# Side-chain chemistry at the interface of a minibinder and a RES domain

A surface that mixes exposed backbone, hydrophobic patches and charged side chains poses a problem of matching, since each group buried by a binder needs a partner to replace the water it loses. The target here, a RES domain-containing protein from Geobacteraceae, offers such a surface to an 82-residue minibinder. All structures, and all judgments of whether a swap raises, lowers or preserves binding, are computed rather than measured.

Target sequence: MEEYCFCAFSAHATNPSRWSDGSFRIWQGAQAVATAIHEALHHAARIFVSRYGAKALDDWEEERTLVSAECTALLVDVTGLSSRYGWLVEEDHSRCQELGRFIRDRHQPGVLYDSARHTGGVCAAIFHRDALGSPKMAESVTFTISGGTLIATDASGKEVASRPTP

Starting binder: MLSVKEEIDSYFDDDDDYEFPNELTEENREEYAEFLREYFKILDGDPDLTLTEEEIEEYLSLFKSVRVTFVMLVPSYLLSNN

Predicted complex (target, then binder):
Amino acid sequence: MEEYCFCAFSAHATNPSRWSDGSFRIWQGAQAVATAIHEALHHAARIFVSRYGAKALDDWEEERTLVSAECTALLVDVTGLSSRYGWLVEEDHSRCQELGRFIRDRHQPGVLYDSARHTGGVCAAIFHRDALGSPKMAESVTFTISGGTLIATDASGKEVASRPTP
Amino acid sequence: MLSVKEEIDSYFDDDDDYEFPNELTEENREEYAEFLREYFKILDGDPDLTLTEEEIEEYLSLFKSVRVTFVMLVPSYLLSNN
């Protein structure tokens, strides 16, 4: 169970993300559940449109599990810098990936950054598994689509976030 | 063929048992100062950038000591295997 919580650190990662060009794995999370949900909905919305186009698939459903981990470290803090360095929140990740590689190559455990998807939210990208401990699974969140809008629903059935498909 | 659990387990490696510092100290300060001298060249896109010692001292505050819980969403099918 613990190993699955860190599956993002598996070797031979090939999927680029904001802080990695795919040559190394990172663990990406948020300080708040709401921020994590908005980040995950953005990713799901982009994948949905790429796979299905703009069609409404009102019977589509995917389940996600909240996973938490503790971090005690010195992190590179770039929160509050996106107005000065706009590339920190842009869809083109090439500059973030260059910075992420530099931070990782210097054996720094990770970076704190502003969420591009949830105003006021703080995210972390962690480059080394040893910087994270005490992983825990929590309740599930269900992603559905209705009328071209992705919706996140908690275990009690309450809508906690939504994002239109592009 | 391997089960989904066995396939996932084959991707985990034994990382080193490195303990990351959680605070800036006199002992590690120069390492972080050296990091900053190169960091801003990347951040500003200027490979010739040079920081003064006063600027280095000010920018050491960019290293944030955290003791926090982070959360993420994982596709549930990755966690439900036997």

Every swap is in the binder. Each variant is built from, and compared with, the best design so far, called the incumbent.

## Met72 to Ile and Ser76 to Tyr

With these swaps, the design ends up a weaker predicted binder. Met72, in the binder's strand, rests on target Trp27 and pairs its backbone with target Val67; Ile keeps only packing against Val67. In the following loop, Tyr loses the hydrogen bonds that Ser76 makes to target Glu63 and Thr65. Either loss could loosen the strand.

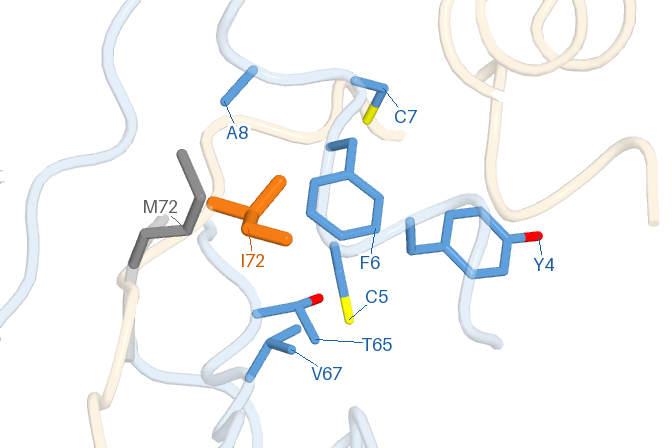
Met72 to Ile near target Thr65 and Val67, with the old binder laid onto the new pose, the old side chain gray, the new orange and target residues blue. Each close-up shows one of several predicted models, with close polar atoms joined by dashes; the text follows the consensus of the predictions, so the two can differ.

## Leu24 to Glu, Phe35 to Leu and Met72 to Leu

Predicted binding by this variant trails the incumbent's by far. Phe35, in the second helix, spans target Val76, Phe102, Ile103, Arg106 and Gln108, whereas the smaller Leu reaches only Phe102 and Arg106. Leu72 preserves methionine's contacts and loop position 24 stays peripheral, making the lost ring the likeliest cause.

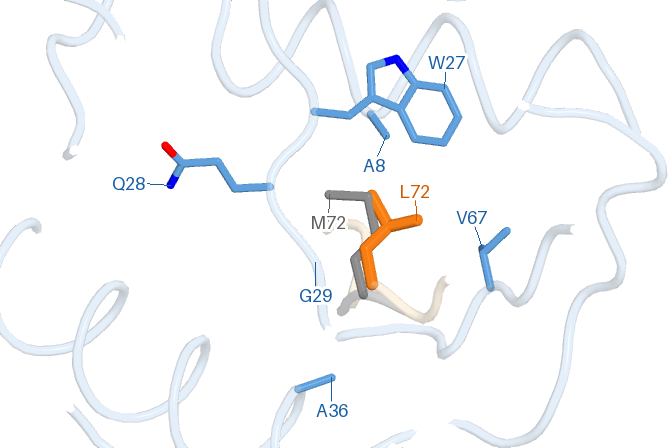
Met72 to Leu near target Ala8, Trp27 and Val67.

## Asp17 to Asn, Tyr32 to Arg and Val66 to Ser

Grafting these swaps onto the incumbent loosens its predicted grip. Loop residue Asn17 removes a like charge near target Asp130, and helical Arg32 still touches target Leu74. However, small, polar Ser66 surrenders valine's packing on target Cys71 and Leu75, and backbone bonds along the strand disappear, plausibly outweighing any electrostatic relief.

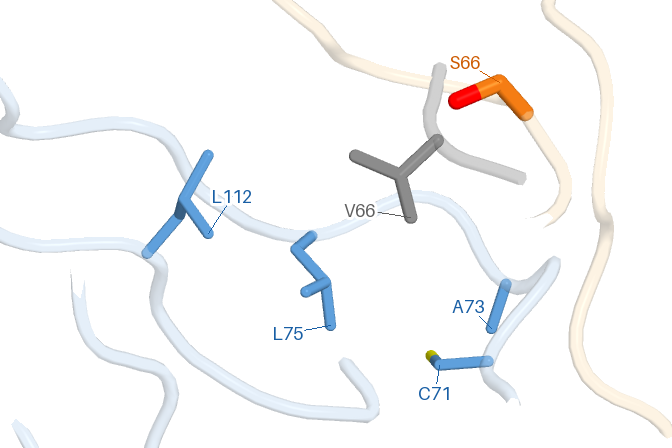
Val66 to Ser near target Cys71, Ala73 and Leu75.

## Glu38 to Leu, Phe70 to Trp and Val74 to Leu

Given these swaps, the variant is expected to fall short of the incumbent. Strand residue Phe70 nestles among target Trp27, Ala30, Gln31, Cys71, Leu75, Leu112 and Ala124. Trp retains only Trp27 and loses the backbone bond to target Ala69, suggesting that it is too bulky. Leu38 and Leu74 maintain their predecessors' contacts.

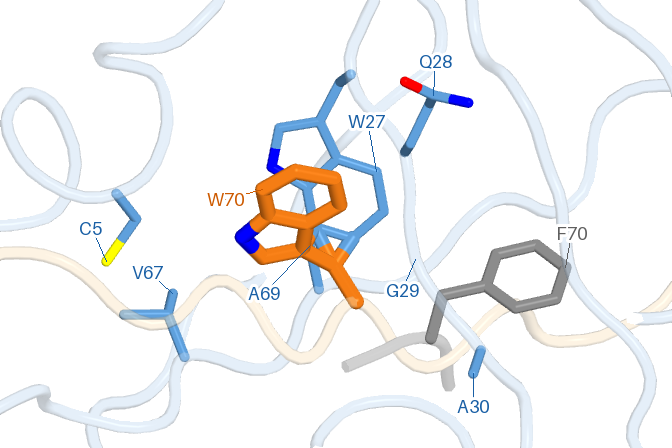
Phe70 to Trp near target Trp27, Ala30 and Ala69.

## Phe12 to Glu and Phe63 to Leu

The computed effect of this pair is a probable impairment. Loop residue Phe12 lies against target Phe6, Cys7 and Arg129, while charged Glu merely grazes target Arg25 and Arg129. At the start of the strand, Leu63 loses firm contact with target Val76. Both swaps shed hydrophobic packing.

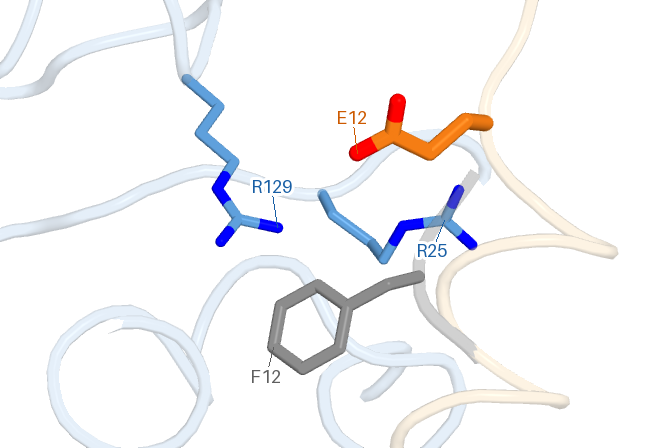
Phe12 to Glu near target Arg25 and Arg129, with the old binder laid onto the new pose.

## Phe20 to Ser and Leu43 to Phe

Checked in silico, this pair looks like an upgrade. Loop residue Ser20 stays against target Pro109 and Ala131 and adds a backbone hydrogen bond to Asp130. In the second helix, Phe43 trades leucine's contacts with target Tyr85 and Arg95 for Glu98, Leu99 and Phe102, keeping Trp87. The ring may fill this largely hydrophobic patch better, though neither swap is isolated. This variant becomes the incumbent.

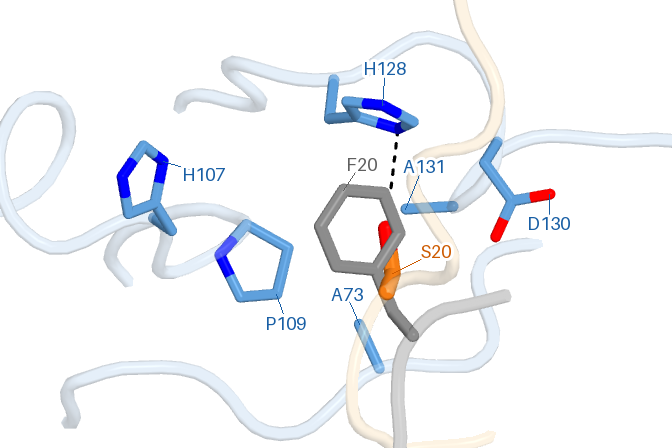
Phe20 to Ser near target Pro109, Asp130 and Ala131.

## Glu38 to Ser and Phe63 to Leu

Introduce these swaps and the binder is predicted to weaken. Ser38, in the second helix, cannot form glutamate's salt bridge with target Arg106, and binder Phe43 loses touch with target Glu98 and Phe102. Leu63 still meets target Leu74 and Val76, so the cost may arise along the helix.

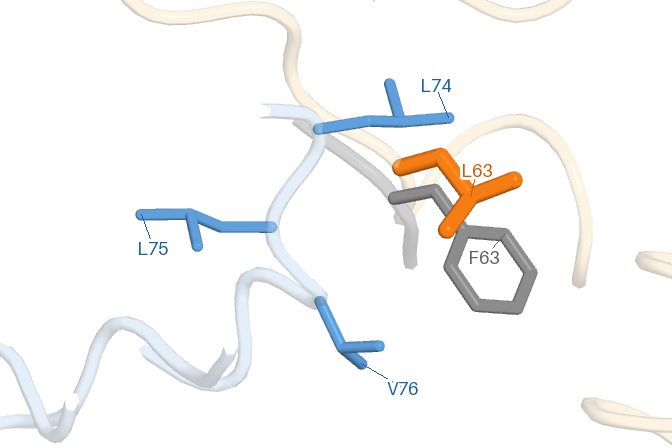
Phe63 to Leu near target Leu74 and Val76.

## Ile8 to Val and Ser20 to Pro

Modelled binding by this variant resembles the incumbent's, which stays. In the first helix, Val8 touches target Phe6 instead of Val67 and Pro135. Pro20 loses the backbone bond to target Asp130 but packs against it and Ala131. These contacts appear exchangeable.

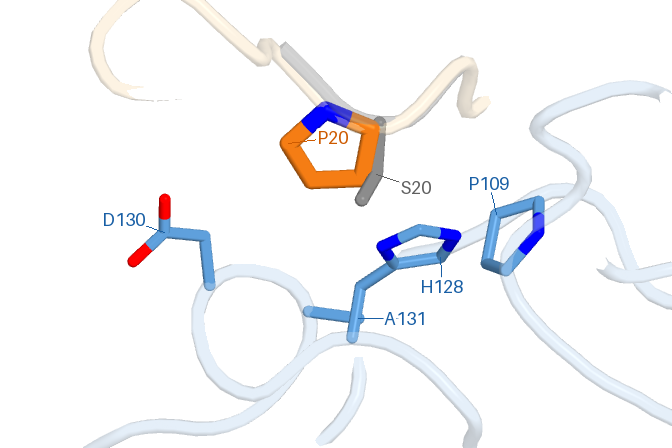
Ser20 to Pro near target Asp130 and Ala131.

## Phe35 to Asp, Thr69 to Leu and Val74 to Ile

Grafting on this trio weakens the modelled hold on the target. Asp35 forms a salt bridge with target Arg106 and a hydrogen bond to Gln108, but abandons Val76, Phe102 and Ile103. In the strand, Leu69 adds packing on target Glu70 and Ile74 behaves like valine. Polar bonds apparently compensate poorly for the ring.

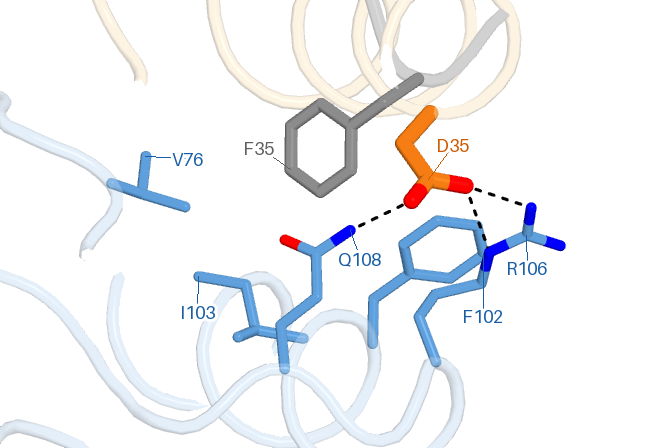
Phe35 to Asp near target Phe102, Arg106 and Gln108.

## Asn22 to Thr and Phe63 to Leu

With these swaps, the variant is expected to equal the incumbent, which remains. Loop residue Thr22 keeps target Thr72 but releases Ala73, and Leu63 preserves phenylalanine's contacts. This tolerance points toward Ser38 in the earlier pairing, although the salt bridge from binder Glu38 also vanishes here without evident cost.

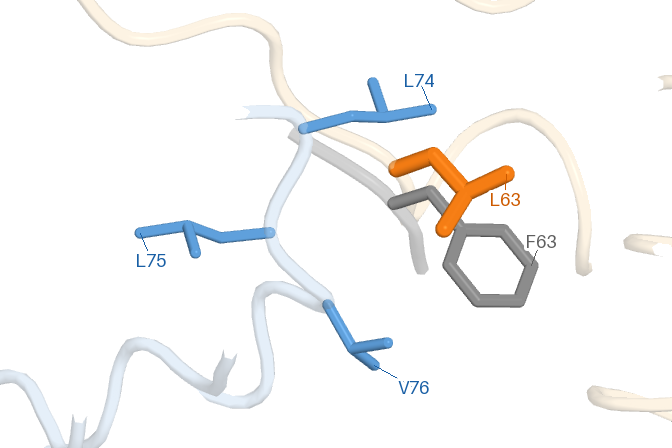
Phe63 to Leu near target Leu74, Leu75 and Val76.

## Tyr11 to Gln, Asn22 to Thr and Tyr39 to Phe

For this trio, computation indicates a probable improvement. In the first helix, Gln11 keeps target Trp27 but loses Ile26, while Thr22 again rests on target Thr72. Phe39, in the second helix, retains target Tyr85, Leu99 and Phe102. Removing its hydroxyl may ease burial, but the contacts do not clearly explain the gain. All three swaps are carried forward.

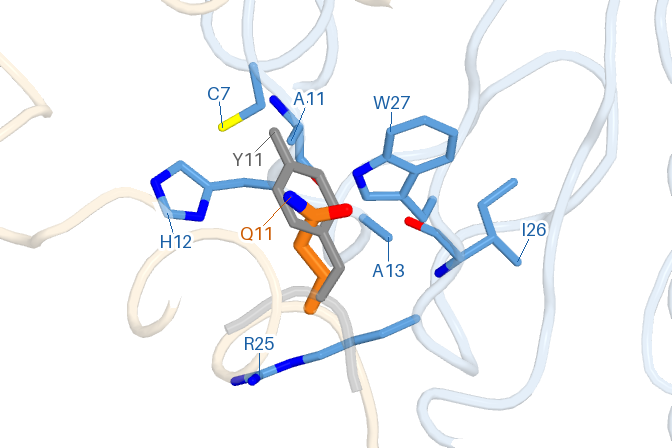
Tyr11 to Gln near target Ile26 and Trp27.

## Val4 to Phe and Phe43 to Lys

Evaluated in silico, this pair looks like a downgrade. In the first helix, Phe4 loses valine's packing on target Val67, Pro135 and Met137. Lys43 hydrogen-bonds to target Tyr85 but leaves Glu98, Leu99 and Phe102. Either loss of nonpolar contact could be responsible.

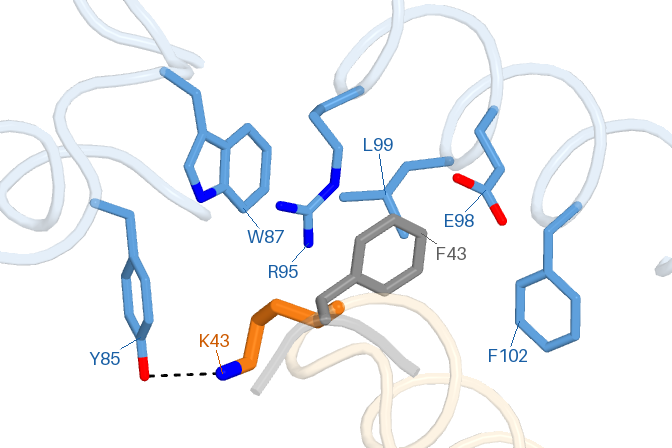
Phe43 to Lys near target Tyr85, Trp87, Leu99 and Phe102.

## Phe12 to Leu, Ser20 to Val and Met72 to Gln

Make these swaps and the design is predicted to bind just like the incumbent, which is retained. Leu12 keeps much of phenylalanine's packing, including target Trp27, Phe127 and Arg129. Val20 exchanges hydrogen bonds to target Asp130 for packing. Unbranched Gln72 preserves methionine's contacts and adds hydrogen bonds to target Trp27 and Gln28, perhaps offsetting the cost of burying its amide.

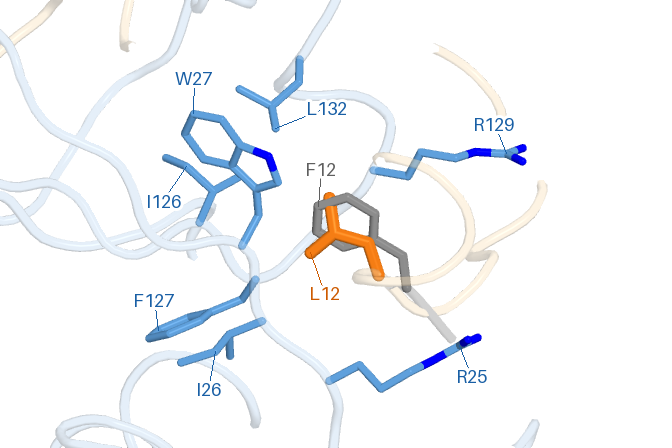
Phe12 to Leu near target Trp27, Phe127 and Arg129.

## Val4 to Ala, Leu60 to Phe and Met72 to Gln

Computed binding by this variant matches the incumbent's, so nothing is adopted. Ala4 loses target Val67 but still reaches Pro135 and Met137, suggesting that a small side chain suffices. Position 60, in the third helix, has no lasting target contact with either residue, and Gln72 repeats its hydrogen bonds.

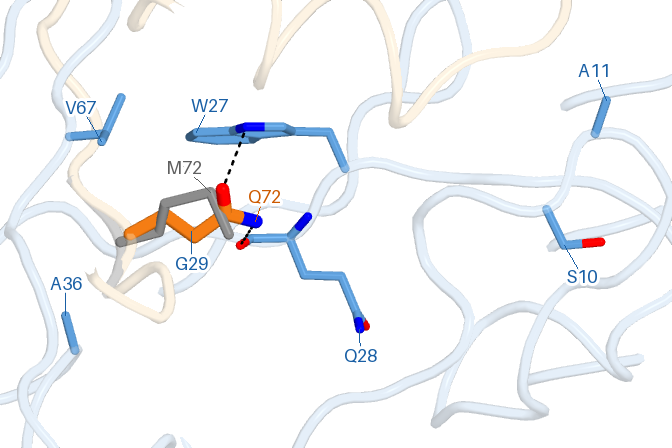
Met72 to Gln near target Trp27, Gln28 and Val67.

## Met72 to Gln and Ser80 to Val

Grafting this pair onto the incumbent leaves its predicted grip unchanged, and the incumbent stands. Neither residue at position 80, in the terminal loop, engages the target steadily. This is therefore the clearest indication that Gln72, despite its extra bonds to target Trp27 and Gln28, only equals methionine.

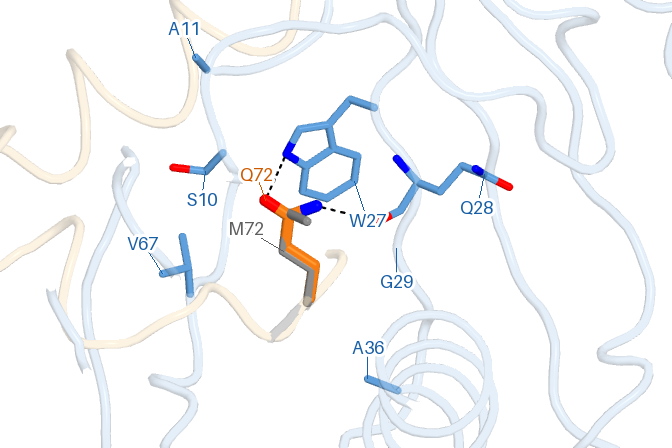
Met72 to Gln beside target Trp27 and Gln28.

## Ser20 to Arg and Ser76 to Gln

Given these swaps, the variant is expected to bind on a par with the incumbent, which continues. Arg20 forms a salt bridge with target Asp130 and hydrogen bonds to His107 and His128, but binder Tyr18 loses its hold on both histidines, possibly cancelling the gain. Unlike tyrosine, Gln76 retains hydrogen bonds to target Glu63 and Thr65.

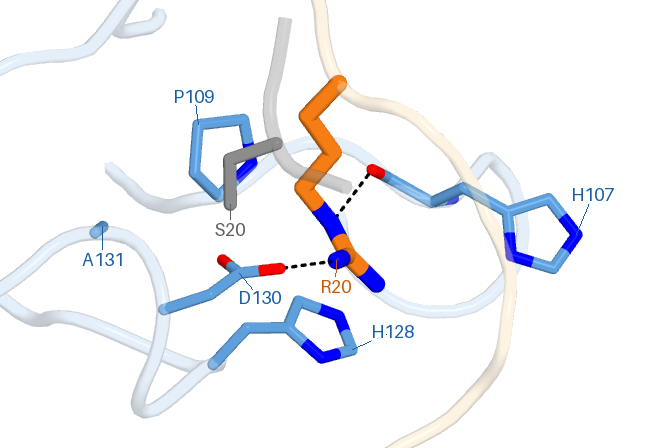
Ser20 to Arg near target His107, His128 and Asp130.

## Thr22 to His and Phe43 to Arg

The modelled effect of this pair is a large impairment. His22 still rests on target Thr72. Arg43, like lysine, bonds to target Tyr85 and vacates Glu98, Leu99 and Phe102. A cation probably suits this patch beside target Arg95 poorly, although the contacts do not explain the size of the drop.

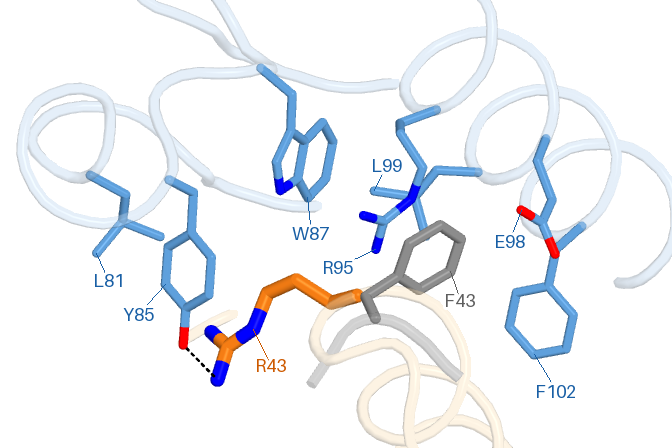
Phe43 to Arg near target Tyr85, Arg95 and Phe102.

## The final design

The best design combines Tyr11 to Gln, Phe20 to Ser, Asn22 to Thr, Tyr39 to Phe and Leu43 to Phe. It is predicted to bind far better than the starting design, with a confidently modelled interface.

Final binder: MLSVKEEIDSQFDDDDDYESPTELTEENREEYAEFLREFFKIFDGDPDLTLTEEEIEEYLSLFKSVRVTFVMLVPSYLLSNN

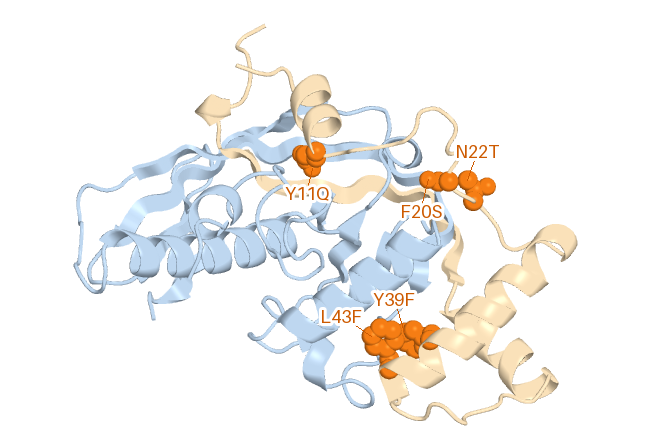
The final complex, with the target pale blue, the binder pale orange and side chains that differ from the start as orange spheres.

## What the target wants from a binder

The predictions favor a binder strand paired with the target backbone between Glu63 and Asp77. Along it, they favor Val66, Phe70 and a hydrophobic residue at 73, with Met or Gln at 72 and a hydrogen-bonding Ser or Gln at 76. They also favor phenylalanines at binder positions 35, 39 and 43, covering the patch around target Leu99 and Phe102, with Glu38 alongside. Binder position 12 suits a hydrophobic side chain and position 4 a small one, while position 20 accepts varied chemistry.

Most swaps were tested in combination, so individual penalties are inferred. With that caveat, the predictions argue against charge at binder positions 12, 35 and 43, shorter side chains at 35, 38 and 66, branching next to the backbone at 72, and larger aromatic groups at 4, 70 and 76. Extra polar bonds bring no clear predicted gain, and appear to be a poor trade for hydrophobic packing on the target's helices.